The starting design was a 113-residue nanobody, modelled with its three CDR loops and some framework residues lying against the strands and an adjoining loop of its target, the UPF0235 protein DD706_18810 from Nitrospirota.

Target sequence: MELARCVIERLEGIEIRIFIQPRASKTEMVGLHGEALKIRIASPPVDGQANAELCRYLARHVGVPQQCVQLISGFSSRQKRVFITGKTLAEIGAVLSKSPSLKNPEHPRGK

Starting nanobody: DVQLQASGGGSVQAGGSLRLSCVASQNIEGFFLHGWYRQVPGSQRERVALIINDRTYYAGSVEGRFTISRDNAKNSIYLQMNNLKPEDSAVYYCRALDDDGYWGQGTQVTVSS

Here is the predicted structure of the unmutated complex.
Amino acid sequence: MELARCVIERLEGIEIRIFIQPRASKTEMVGLHGEALKIRIASPPVDGQANAELCRYLARHVGVPQQCVQLISGFSSRQKRVFITGKTLAEIGAVLSKSPSLKNPEHPRGK
Amino acid sequence: DVQLQASGGGSVQAGGSLRLSCVASQNIEGFFLHGWYRQVPGSQRERVALIINDRTYYAGSVEGRFTISRDNAKNSIYLQMNNLKPEDSAVYYCRALDDDGYWGQGTQVTVSS
Repeated sequence: MELARCVIERLEGIEIRIFIQPRASKTEMVGLHGEALKIRIASPPVDGQANAELCRYLARHVGVPQQCVQLISGFSSRQKRVFITGKTLAEIGAVLSKSPSLKNPEHPRGK
Repeated sequence: DVQLQASGGGSVQAGGSLRLSCVASQNIEGFFLHGWYRQVPGSQRERVALIINDRTYYAGSVEGRFTISRDNAKNSIYLQMNNLKPEDSAVYYCRALDDDGYWGQGTQVTVSS
């Protein structure tokens, strides 16, 4: 639902648009930032450490081996694209919906 | 806007080899996914081999027999198919994906027993 704004389903896997906030005390999903999933990253911005932490975090929370999570753009940018194989959109959506920041989707307007 | 031209299909006896080529109309080195799919009439198009960034992935039915590669200087994606079996008969389509995804028109592979 609101998750669809940051996810693109491909034949080969799921692309997720990410906005990172580095130098955090812990890595955690925060919510949506425009059409991106905002994630705080517990890492200094040194030698790609934030990229490695992001991919490790997503692999653990989605439940796939780390090689199934790849950064495909935004290597030096806060705006990143990550590609995930090995899970369906429904499976990934279920995991992401367990984040407290994402549990209250927008109410339908149809009343 | 990107055109992909697949070629190299044909008829071959079981146990034979073929090499498919896919030439792009422009540079596709920056695309994060390059691959080959195949389709038998009446079935959905299925994944055969992919390069995602620099990692390769194969369908279990072709692993050890097929090898995907690319030549960025020639804007080309290749599929080397060895030890072909009748069940490999299909139309083969190349694929390139970045922000948008593109398909070739396909090349027929027919493997006779």

Residues are numbered sequentially along each chain, not by an antibody scheme. All structures and binding effects described here were computed, not measured.

The target's loop residue Glu12 was surrounded by the nanobody's Leu33, Tyr37, Leu50 and Arg95, and the neighbouring Leu11 touched framework Trp103. CDR3 met the target's Arg10 and Arg81. Phe32 of CDR1 and Ile52 of CDR2 rested on the target's Phe83, while more of CDR2 ran past Gln67, Gln70 and Leu71. A script chose the mutations, making each on the best design so far, called the parent.

The first design carried p.Leu97Asn, and its predicted affinity for the target worsened. In the parent, this CDR3 leucine lay against the target's Arg10. Arginine has a hydrocarbon stretch below its charged tip, which a leucine can cover and a small polar asparagine is less suited to. The variant could not be placed on the target with confidence, so that explanation is an inference.

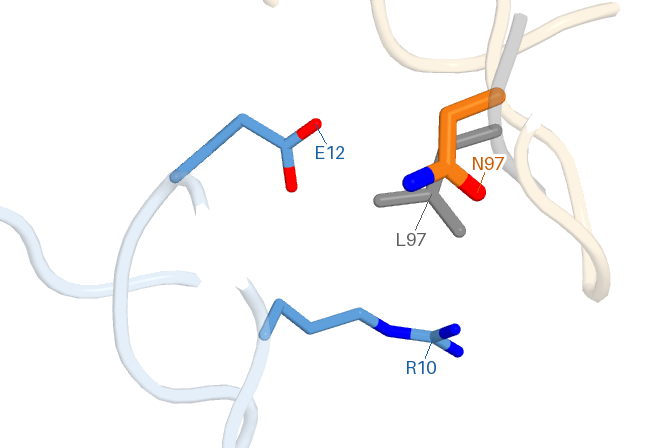
p.Leu97Asn near the target's Arg10 and Glu12, with the old side chain in gray, the new one in orange and target residues in blue. Each close-up shows one of several predicted models, with close polar atoms joined by dashes; some don't hold up in repeat predictions, and the text doesn't count them.

Set against the parent, p.Ile52Gln in CDR2 was computed to be worse. Ile52 had leaned on the aromatic ring of the target's Phe83, and no reliable binding mode emerged with glutamine there. An amide is costly to shield from water unless it finds hydrogen-bond partners, and a phenyl ring offers little in return.

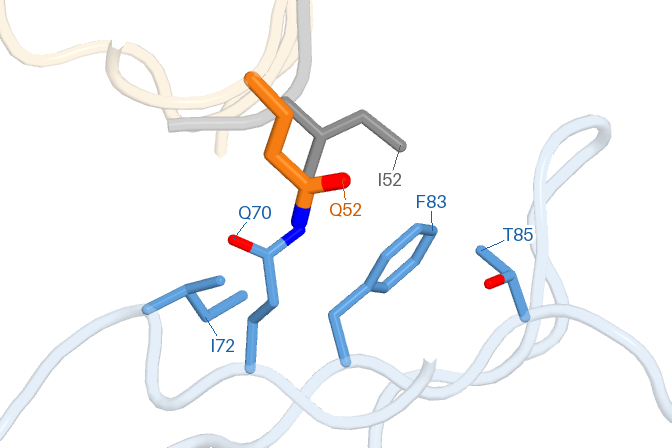
p.Ile52Gln laid onto the parent's pose, beside the target's Gln70, Ile72, Phe83 and Thr85.

The p.Leu97Ile variant was predicted to bind less tightly than the parent, and its position on the target was uncertain. Isoleucine matches leucine in size and is just as hydrophobic, but it branches closer to the backbone. This suggests that covering the target's Arg10 depends on shape as well as greasiness.

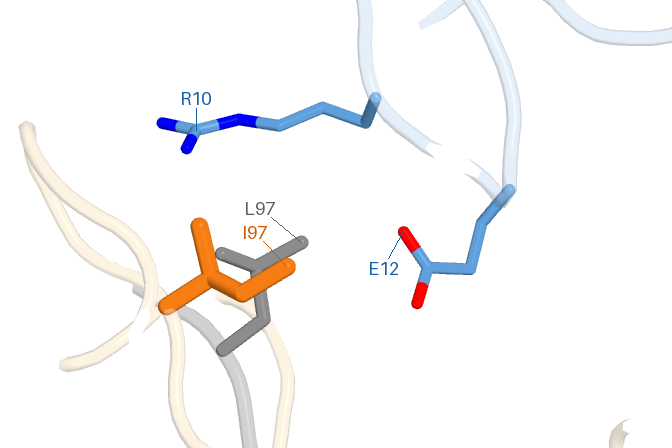
p.Leu97Ile next to the target's Arg10 and Glu12.

With p.Arg95Ser, modelled affinity fell. Arg95, in CDR3, had formed a salt bridge with the target's Glu12, and the serine variant gave no trustworthy complex. Serine is short and neutral, so it probably left the partly enclosed glutamate without a countercharge.

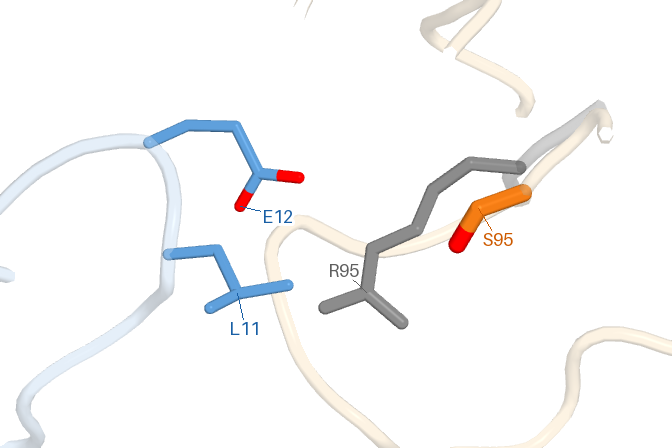
p.Arg95Ser overlaid on the parent's pose, with the target's Leu11 and Glu12.

Next came p.Leu97Lys, which compared unfavorably with the parent in the prediction. The leucine's contact with the target's Arg10 gave way to an ill-defined arrangement. Lysine has a hydrocarbon stretch of its own, but it is unbranched and ends in a positive charge, presumably an awkward neighbour for an arginine.

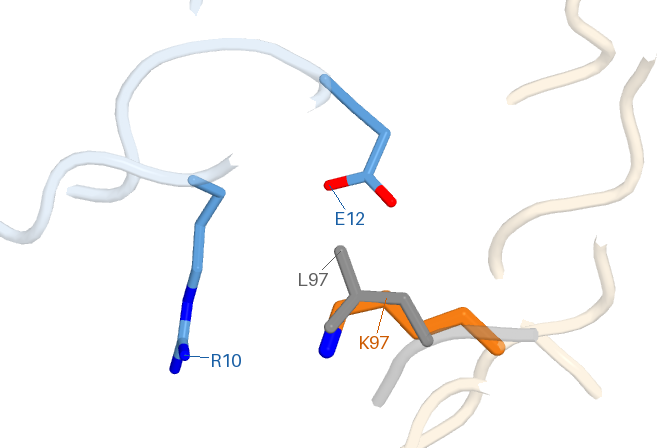
p.Leu97Lys alongside the target's Arg10 and Glu12.

The nanobody carrying p.Arg95Tyr was expected to hold the target more loosely than the parent, and it found no dependable placement. Tyrosine is large and can donate a hydrogen bond, but it cannot recreate the salt bridge to the target's Glu12. Bulk and a hydroxyl were apparently no substitute for charge.

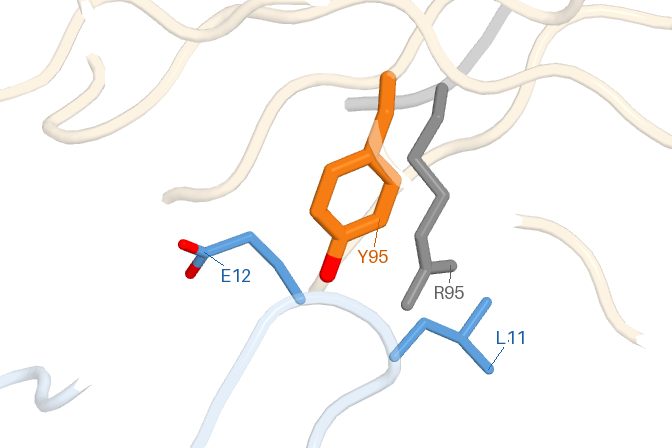
p.Arg95Tyr near the target's Leu11 and Glu12.

In CDR1, p.Phe32Val lowered the predicted affinity. The parent's phenylalanine touched both Ile72 and Phe83, which form a hydrophobic patch on the target's strands. Valine is nonpolar too, but likely too small to span that patch, and the variant's docking was unresolved.

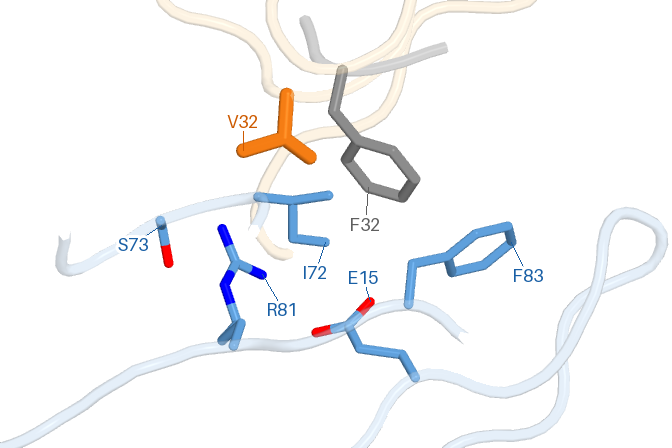
p.Phe32Val among the target's Glu15, Ile72, Ser73, Arg81 and Phe83.

For p.Arg95Gln, the computed comparison favored the parent. Glutamine is fairly long, flexible and polar, yet no convincing complex formed with it. Like serine and tyrosine it is uncharged, so the simplest reading of all three is that the target's Glu12 needs a positive partner here.

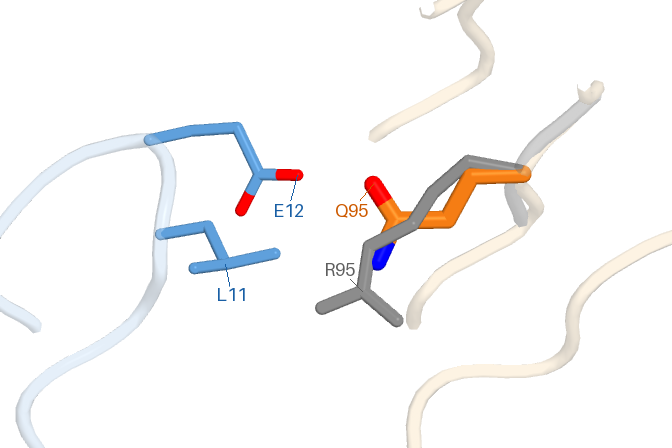
p.Arg95Gln superimposed on the parent's pose, with the target's Leu11 and Glu12.

A design with p.Phe32Leu was modelled as a weaker binder than the parent. Leucine restores some of the volume that valine lacks, but this variant could not be reliably positioned either. The target's Ile72 and Phe83 seem to prefer the broad, flat face of a ring to a smaller aliphatic side chain.

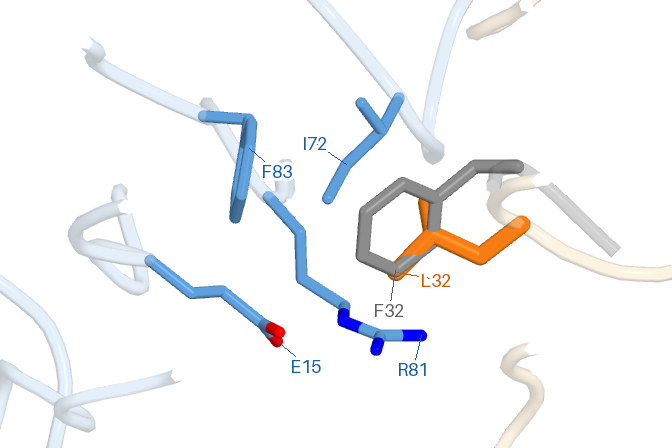
p.Phe32Leu facing the target's Glu15, Ile72, Arg81 and Phe83.

After p.Leu97Gln, predicted affinity declined, again without a well-defined complex. Glutamine reaches further than asparagine and avoids lysine's charge, but still puts a polar tip where leucine had covered the target's Arg10. Taken with the isoleucine result, this points to a need for both leucine's nonpolar surface and its particular branching.

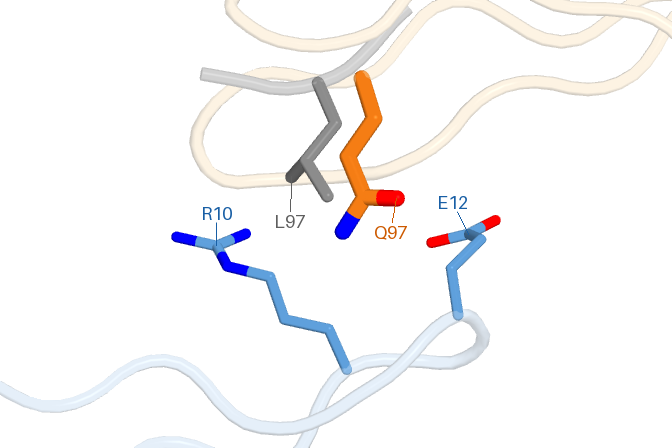
p.Leu97Gln beside the target's Arg10 and Glu12.

Relative to the parent, p.Ile52Arg came out worse in the calculations. A long, charged side chain replaced the compact one that had rested on the target's Phe83, and the binding mode became unclear. Arginine can stack on aromatic rings, but this result and the glutamine one suggest that the spot suits a compact hydrophobe.

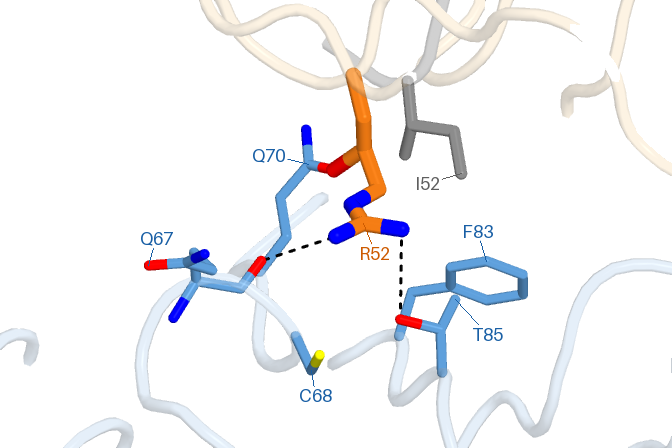
p.Ile52Arg with the target's Gln67, Cys68, Gln70, Phe83 and Thr85.

The p.Arg55Phe variant was predicted to bind more tightly than the parent, and it became the new parent. Arg55, in CDR2, had lain against Gln67 on a target helix without making a salt bridge. Phenylalanine kept that contact, and elsewhere the nanobody's framework Arg47 came to touch the target's Glu12. A rigid, neutral ring may pack here more cheaply than a flexible charged chain, though the contacts alone do not settle the reason.

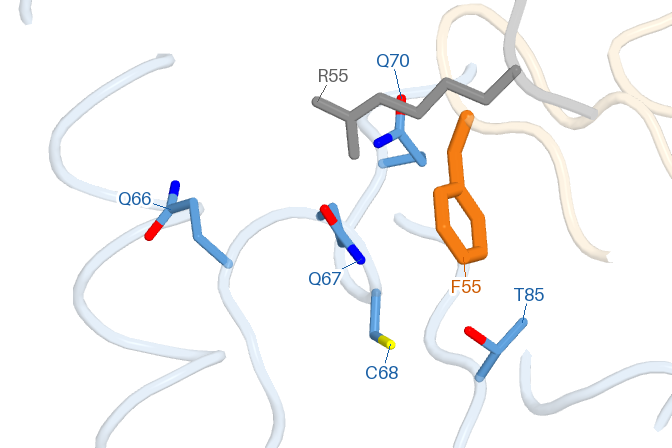
p.Arg55Phe near the target's Gln66, Gln67, Cys68, Gln70 and Thr85.

On this background, p.Phe32Leu was tried again, and predicted affinity dropped sharply. Where the ring had covered the target's Ile72 and Phe83, leucine once more left the complex undetermined. The change in CDR2 had evidently not made the CDR1 aromatic dispensable.

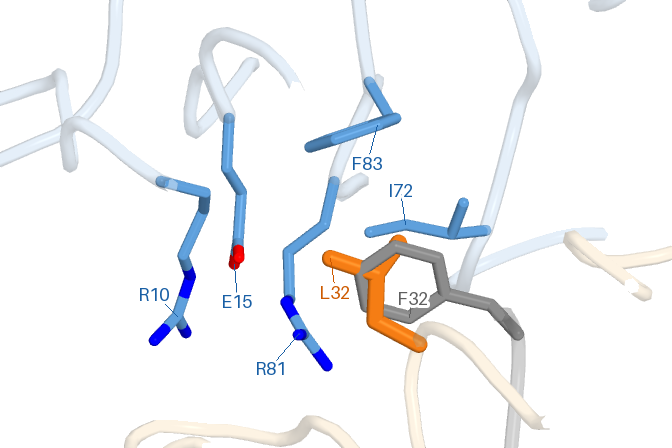
p.Phe32Leu in the Phe55 background, with the target's Arg10, Glu15, Ile72, Arg81 and Phe83.

Compared with the parent, p.Asn53Ile was computed to be better, and it was carried forward alongside Phe55. This CDR2 asparagine had hydrogen-bonded to the backbone of the target's Leu71, whereas isoleucine nestled against Gln70 and Ile72. The nanobody's Asp54 also gained a backbone hydrogen bond to the target's Gln70, and Phe55 reached the target's Cys68. Giving up an exposed hydrogen bond, for which water competes, seems to have bought closer packing along the loop.

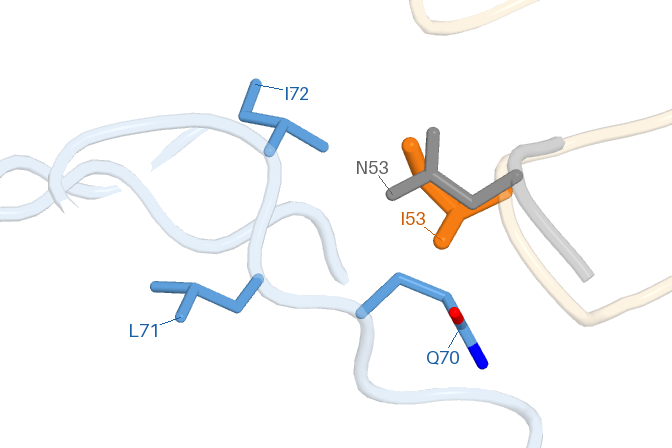
p.Asn53Ile against the target's Gln70, Leu71 and Ile72.

With p.Ile53His, the nanobody was expected to bind far less tightly than its parent. The isoleucine's fit against the target's Gln70 and Ile72 was replaced by no credible arrangement at all. Histidine is flat and polar, and the fact that both it and asparagine trailed isoleucine suggests that this surface prefers an aliphatic side chain.

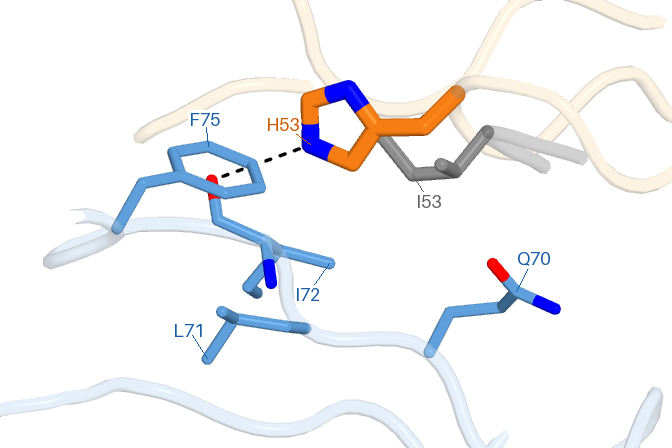
p.Ile53His near the target's Gln70, Leu71, Ile72 and Phe75.

The CDR2 mutation p.Leu50Ile worsened the modelled affinity. Isoleucine touched the target's Glu12 just as leucine had, and the nanobody's Arg95 added packing against that glutamate, but Phe55 lost contact with the target's Cys68. Branching nearer the backbone may have nudged CDR2, although such small shifts explain the result only partly. The parent kept Leu50.

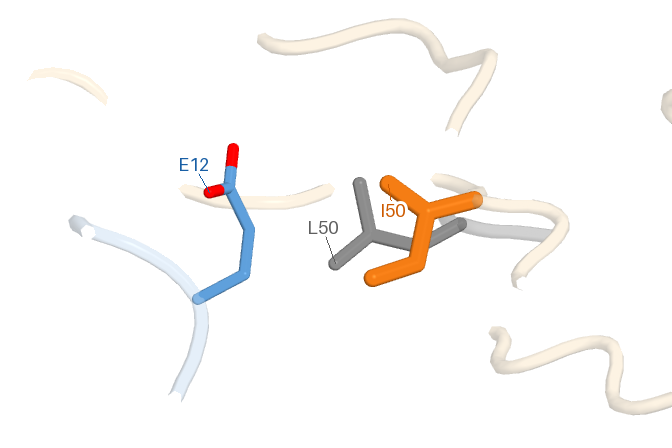
p.Leu50Ile next to the target's Glu12.

In CDR3, p.Asp98Gly was predicted to improve on the parent, and it was kept. Asp98 had formed a salt bridge with the target's Arg81 in the starting design, but in this parent it only grazed Arg10 and Arg81. Glycine made a backbone hydrogen bond to Arg10, and the nanobody's Leu33 gained contact with the target's Phe83. With the neighbouring Asp99 available to pair with Arg81, shedding an underused charge and adding flexibility probably let the loop settle.

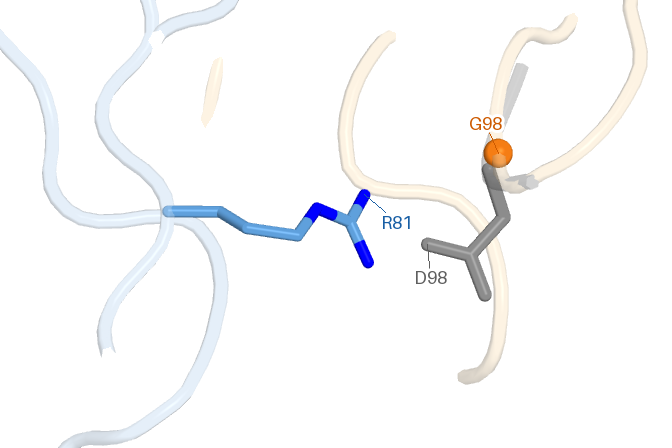
p.Asp98Gly near the target's Arg81.

That design, combining p.Arg55Phe, p.Asn53Ile and p.Asp98Gly, was the best overall. It was predicted to bind far better than the starting nanobody, with a confidently modelled interface.

Final nanobody: DVQLQASGGGSVQAGGSLRLSCVASQNIEGFFLHGWYRQVPGSQRERVALIIIDFTYYAGSVEGRFTISRDNAKNSIYLQMNNLKPEDSAVYYCRALGDDGYWGQGTQVTVSS

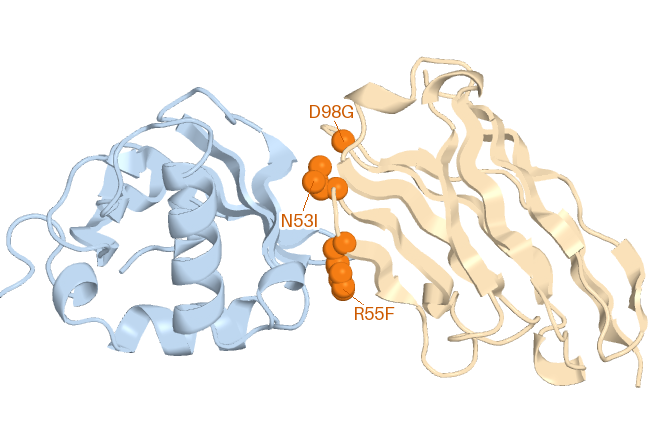
The final complex, with the target in pale blue, the nanobody in pale orange and the side chains that differ from the start as orange spheres.

For this target, the predictions favor a positive charge facing Glu12, supplied by the nanobody's Arg95. In the final model, Tyr37 also hydrogen-bonded to that glutamate, while Leu33, Arg47 and Leu50 enclosed it. They favor Leu97 against the target's Arg10, and a flexible Gly98 whose backbone can bond to that arginine. Asp99 supplied the acid for the target's Arg81, though it was never varied.

Across the target's Ile72, Phe83 and Gln70, the predictions favor nonpolar cover from the nanobody: an aromatic ring at position 32 and isoleucines at 52 and 53. At position 55, they prefer phenylalanine to arginine against the target's Gln67 and Cys68.

They argue against neutral replacements for the nanobody's Arg95, smaller aliphatics at 32, and polar or charged side chains at 52, 53 and 97. Even swapping leucine for isoleucine at 50 or 97 was predicted to cost affinity, so a binder should match the shape of these surfaces as well as their chemistry.